# Helix packing and charge pairing on a DUF6915 domain-containing protein

The binder covered a mostly helical surface of a DUF6915 domain-containing protein, where nonpolar and aromatic side chains lay alongside lysines, arginines and glutamates. All structures and outcomes here were computed, and none came from an assay.

Target sequence: MTPWKHSESSVQKWGGEPEDYIEIHQWLDETKQYTGDWRHRAMRHHSAGVEWGIKKFGHAIVSSNGRKVPVKMILERHITEDCGFVPTPQDWLNTMTVQPWMLKVQKKSIEMKLVVE

Starting sequence of the 63-residue minibinder: SDEFDKKVAEALLKVMKVLVKQFIHVLTPEQKKFWQKILKEVEKDFGGKPSKEVDELMEMLEQ

Backbone model:
């Protein structure tokens, strides 16, 4: 979905205008313009990105209809629309972690145990 | 709190470090500048001080 489509979804959920939400959705998606594939979402589409967004935009916005909307909910709805759930940073790392076969070149300095967590 | 903010920033930079290492060979100069901008944004939003992790990644991207 585009940032504008996410903003329209926010209006359906909490009312107001798409312009009330677009800055938050643009911030989440701005990484797509500079990475070459689906992994661009690993930069911000996770629970640490939610906390980052809260720090950047505050805990709530006031929509043009006077409603207080938690920034956490806006961020999590966007990420869920893109990913189907809100991943953790570890969920992303588990898709990108160096595999054991990559480490065999350096095996004398590394004992590899594939324990996730 | 400062400790919570530190943990959030560390988690962000941990993921970004893996991404930079995987992508560094195919990033254009414009993409490297964008990555540098994003790393500075993390630093700014989480305390305004450079971290060792941010400095390391910035140096890699300047190649």

Two binder helices met this surface. Each variant was made from the best design so far, called the parent sequence, and compared with it.

## The hydrophobic face and its rim

V to I at position 8 produced predicted binding equivalent to that of the parent sequence. Both residues packed against target A48 and E51 from the first helix, so the extra carbon found no new partner. The edit was not kept.

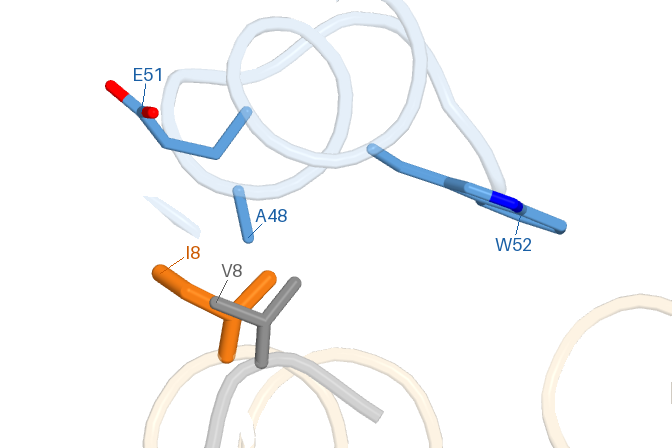
V to I at position 8 beside target A48, E51 and W52, with the old side chain gray, the new one orange and target residues blue. These views use one predicted model apiece and draw its polar contacts as dashes; the text goes by what most predictions agree on, which may be fewer bonds.

Following F to I at position 34 and K to Y at position 37, the binder was predicted to bind far more weakly. Binder F34, in the second helix, had covered target E30, T31 and Y34, while K37 only grazed E30. Neither replacement held a steady contact, and the binder shifted. Losing the broad aromatic ring may have mattered, but the edits were not separated.

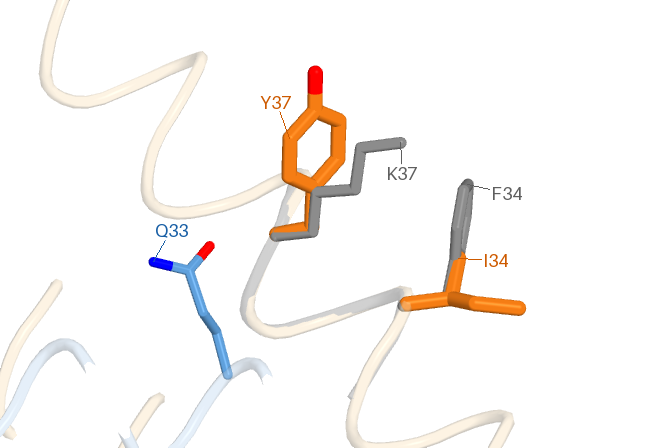
F to I at position 34 and K to Y at position 37 near target Q33, with the old binder laid onto the new pose.

According to the model, F to D at position 23 likely enhanced binding. The phenylalanine, late in the first helix, had rested against target R39. Aspartate formed a salt bridge with that arginine and a hydrogen bond to target Y34, suggesting that a carboxylate suited these polar groups better than a ring did. Binder L27 and W35 also gained packing on Y34, although Q31 lost it. This variant became the parent sequence.

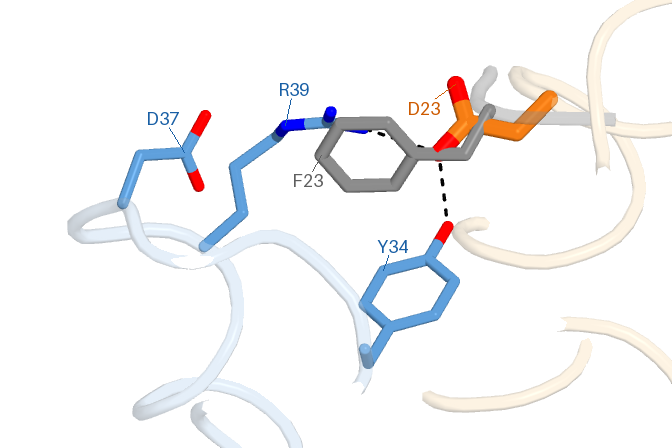
F to D at position 23 with target Y34, D37 and R39.

L to I at position 12, midway along the first helix, gave about the same predicted binding as the parent sequence. The isomer preserved packing on target A48 and W52, and binder M16 and L19 picked up target M43 without evident benefit. Leucine was retained.

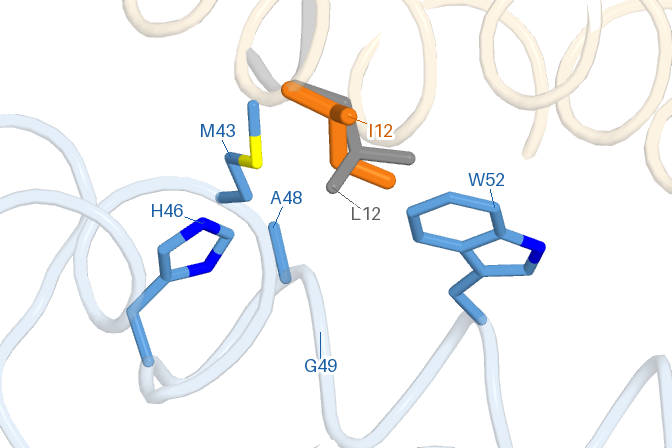
L to I at position 12 among target M43, H46, A48, G49 and W52.

## The charged patch facing the second helix

After K to L at position 37, predicted binding was far weaker. In the current parent sequence, the lysine formed a salt bridge with target E30, which leucine could not supply. The model placed this variant with too little confidence to establish its contacts or confirm that explanation.

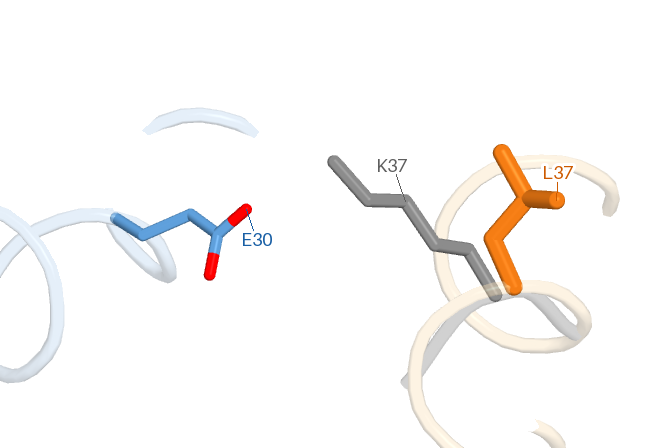
K to L at position 37 near target E30, with the variant laid onto the earlier pose.

The model indicated that E to K at position 41 likely diminished binding greatly. Despite lying near the like-charged target E30, the glutamate had formed salt bridges with target R44 and K56, hydrogen-bonded to W27 and packed on W52. No reliable placement emerged for the variant, plausibly because lysine brought a positive charge between two others.

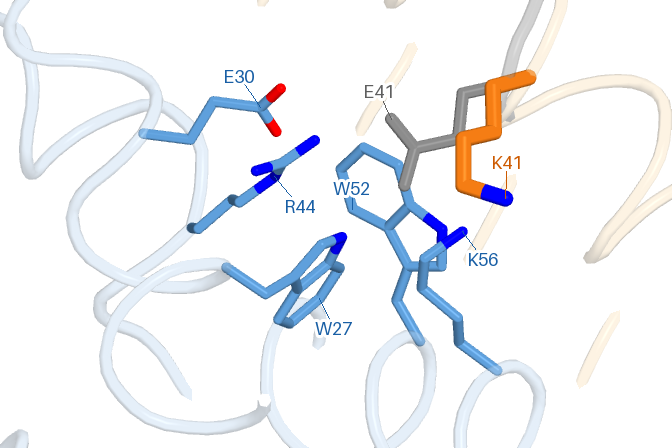
E to K at position 41, laid onto the earlier pose, with target W27, E30, R44, W52 and K56.

E to I at position 41 also produced far looser predicted binding than the parent sequence, with the binder's position uncertain. Isoleucine carried no charge, so repulsion alone could not explain both results. The shared loss of the carboxylate's salt bridges and hydrogen bond was a likelier cause.

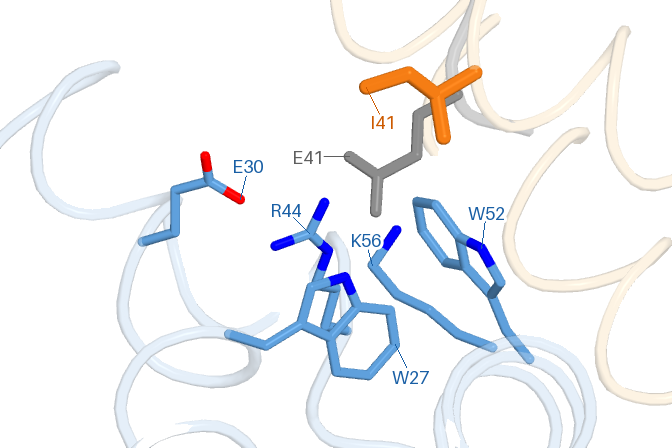
E to I at position 41, laid onto the earlier pose, facing target W27, E30, R44, W52 and K56.

With V to S at position 8 and D to I at position 45, the binder was expected to bind far more weakly, and no dependable complex was obtained. Binder D45 had packed on and hydrogen-bonded to target W52 while pairing with K56. Isoleucine could make neither polar interaction, and serine offered target A48 less nonpolar surface than valine. Either change could have contributed.

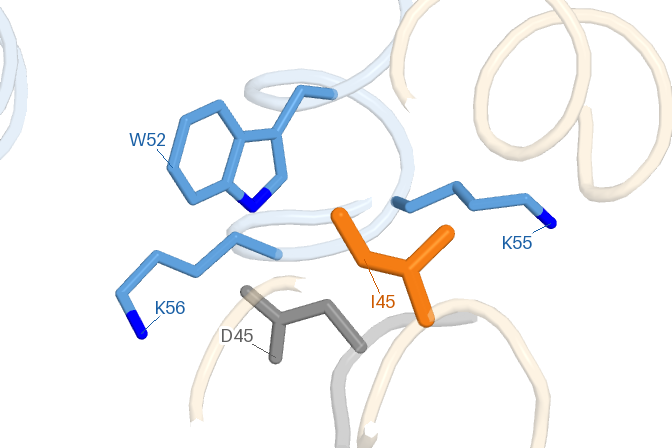
D to I at position 45, laid onto the earlier pose, with target W52, K55 and K56.

## Contacts along both helices

In the model, F to H at position 4 together with I to F at position 38 likely reduced binding sharply. Histidine replaced packing on target E51 with a hydrogen bond, and phenylalanine extended isoleucine's contact with target M43 to R44 and W52. However, binder M16 lost target W52, and binder D23 and L27 lost their hold on target Y34. The larger ring may have displaced its neighbors, though it was not tested alone.

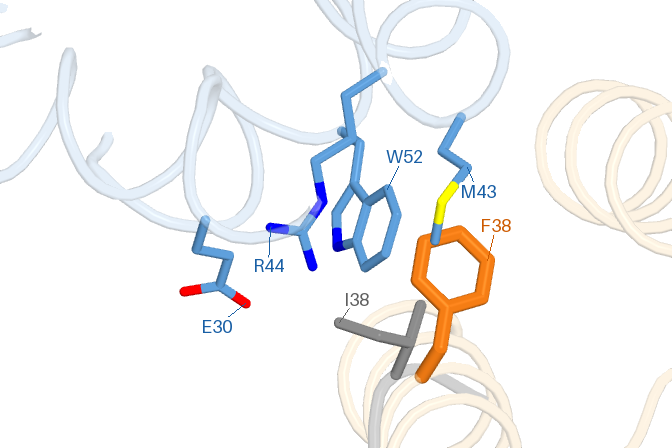
I to F at position 38 with target E30, M43, R44 and W52.

Q to E at position 31 with E to R at position 41 gave much looser predicted binding than the parent sequence and no trustworthy pose. Binder Q31 had hydrogen-bonded to the backbone of target Y34, and glutamate lacked its amide donor. Arginine reversed the charge facing target R44 and K56, as lysine had, so the loss could have arisen without the edit at 31.

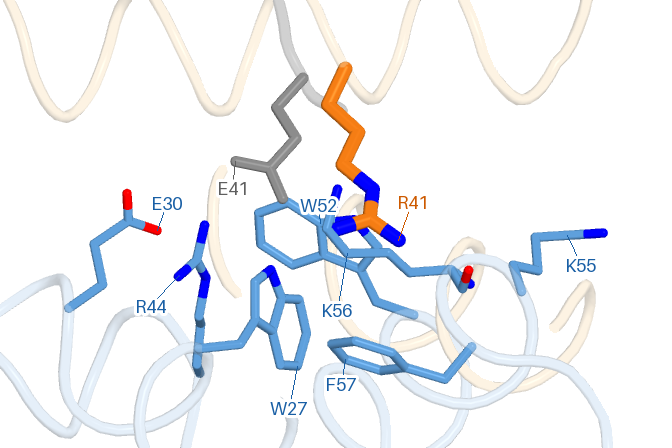
E to R at position 41, laid onto the earlier pose, with target W27, E30, R44, W52, K55, K56 and F57.

Following V to F at position 15 and E to W at position 41, the binder was predicted to bind much more weakly, in an unresolved orientation. Binder V15 had fitted against target A42, P89 and L93, where a ring may have been too large. Removal of the carboxylate at 41 was an equally available explanation.

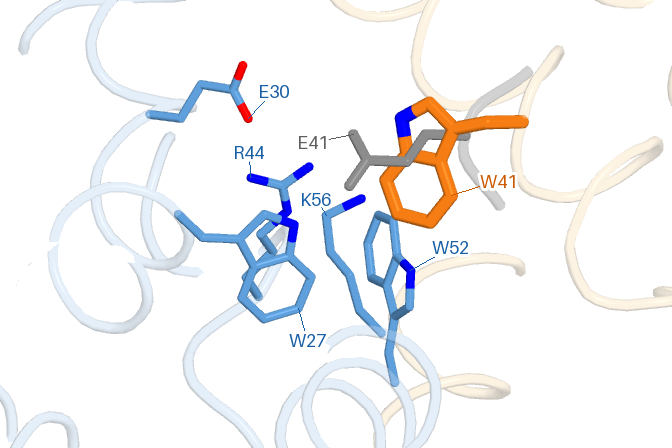
E to W at position 41, laid onto the earlier pose, beside target W27, E30, R44, W52 and K56.

By the model's estimate, Q to P at position 22 likely diminished binding. The glutamine had hydrogen-bonded to the backbone of target M96, whereas proline made no lasting target contact. Proline, lacking a backbone NH, may also have disturbed the end of the first helix.

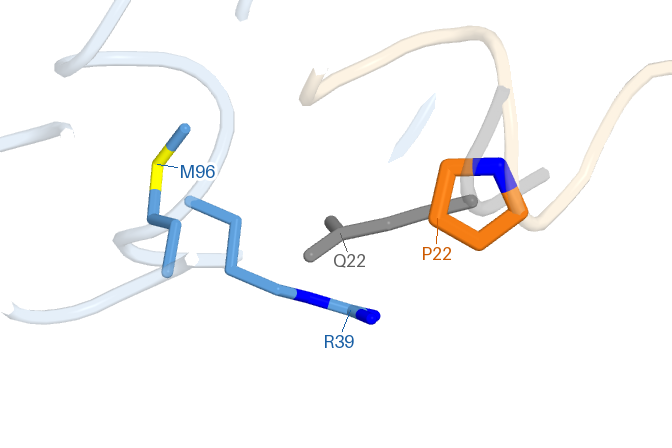
Q to P at position 22 near target R39 and M96.

## Packing around target M43, H46 and W52

L to F at position 12 with F to M at position 46 produced far looser predicted binding than the parent sequence, and the complex could not be modelled confidently. Both original residues had touched target W52, binder L12 alongside target A48 and binder F46 alongside target K55. Crowding at 12 or loss of the ring at 46 could have disrupted this packing.

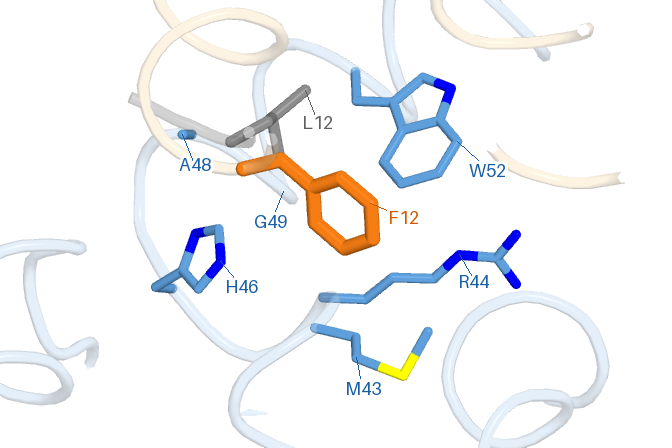
L to F at position 12, laid onto the earlier pose, among target M43, R44, H46, A48, G49 and W52.

After W to M at position 35 and V to L at position 42, the binder was predicted to bind more strongly. These second-helix positions kept their partners, target Y34 and M43 for methionine and W52 for leucine. Meanwhile binder L12, M16 and L19 gained contacts with target H46, M43 and Y34, respectively. Redistributing bulk may have seated the first helix better, but neither edit could be credited alone. The bridge from binder K37 to target E30 disappeared, so it did not fully explain the earlier sensitivity at 37. Both edits entered the parent sequence.

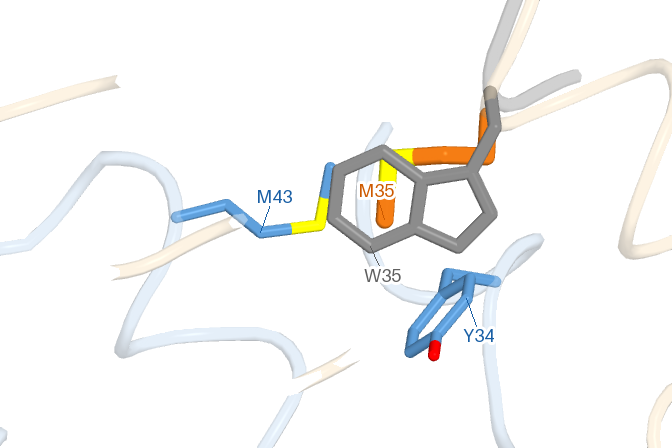
W to M at position 35 with target Y34 and M43.

The model suggested that D to W at position 5 with L to Y at position 12 likely weakened binding greatly. Tryptophan packed on target E51 and K55 but gave up aspartate's salt bridge to K55. Tyrosine hydrogen-bonded to the backbone of target M43 but left A48. Binder M16 also lost target W52, and binder Q22 its hydrogen bond to target M96. The new contacts apparently did not offset these losses.

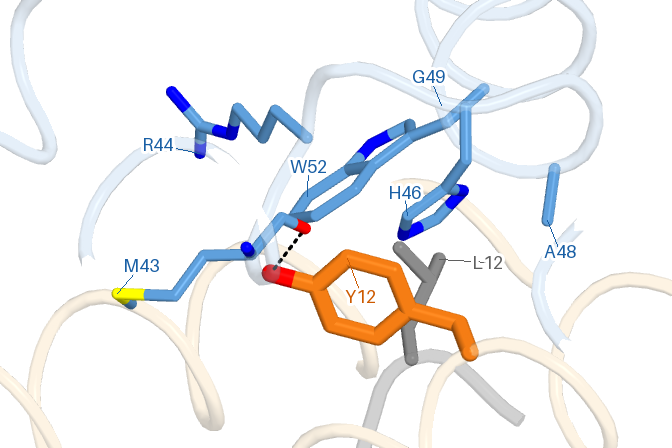
L to Y at position 12 among target M43, R44, H46, A48, G49 and W52.

A to S at position 11 with V to I at position 15 left predicted binding equivalent to that of the parent sequence. Serine kept alanine's contact with target P89. Isoleucine added target H46 to valine's partners, but binder L12 lost that same contact. Neither edit was kept.

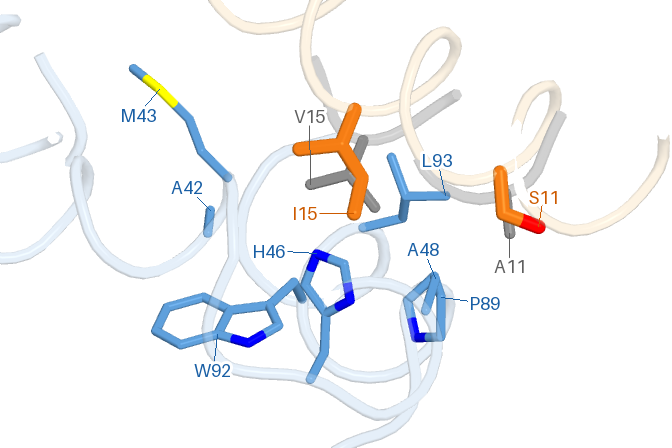
V to I at position 15 and A to S at position 11 with target A42, M43, H46, A48, P89, W92 and L93.

Following V to I at position 15 alone, the binder was expected to bind about as strongly as before. Isoleucine again took over target H46 from binder L12, and binder V18 lost target L93, suggesting an exchange of packing with no net gain. By comparison with the preceding variant, serine at 11 appeared neutral. Valine was retained.

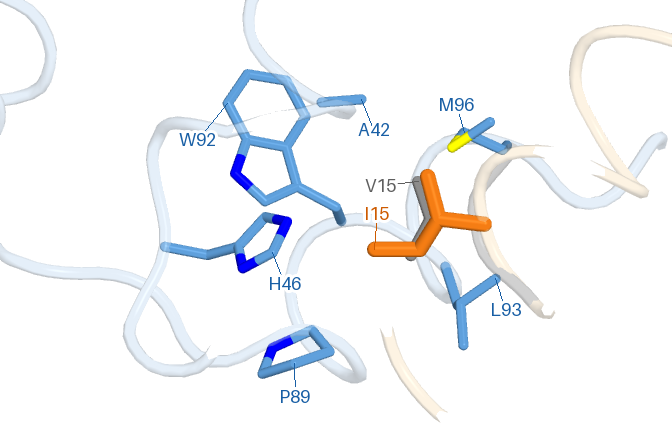
V to I at position 15 with target A42, H46, P89, W92, L93 and M96.

## The complete interface

The best design carried F to D at position 23, W to M at position 35 and V to L at position 42. It had a confidently modelled interface and was predicted to bind far better than the starting design.

Final sequence: SDEFDKKVAEALLKVMKVLVKQDIHVLTPEQKKFMQKILKELEKDFGGKPSKEVDELMEMLEQ

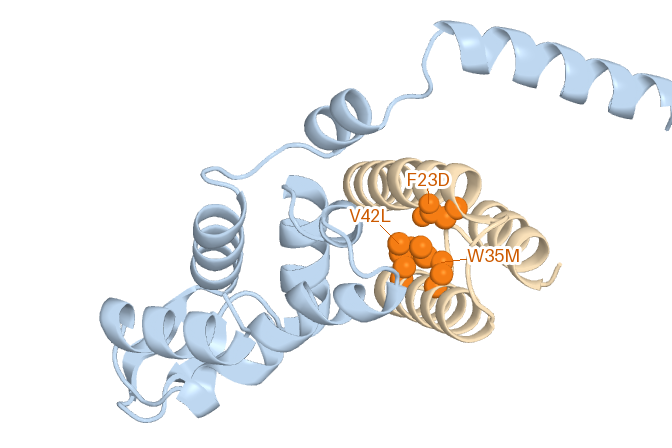
The final complex, with the target pale blue, the binder pale orange and side chains differing from the start as orange spheres.

The predictions favored carboxylates facing the target's positive charges: binder D23 at target R39, and binder E41 at target R44 and K56. Every variant replacing E41 fared far worse. Binder D5 and D45 made similar pairings, although they were changed only alongside other edits. Glutamine at 22 was preferred to proline, and lysine at 37 to leucine.

For packing, the predictions favored moderate aliphatic side chains at binder positions 8, 12 and 15, each of which tolerated isoleucine, and the M35 and L42 pair against target Y34, M43 and W52. On the less certain evidence of paired edits, they also favored keeping phenylalanine at binder positions 34 and 46 and avoiding aromatic rings at 12, 15 and 38.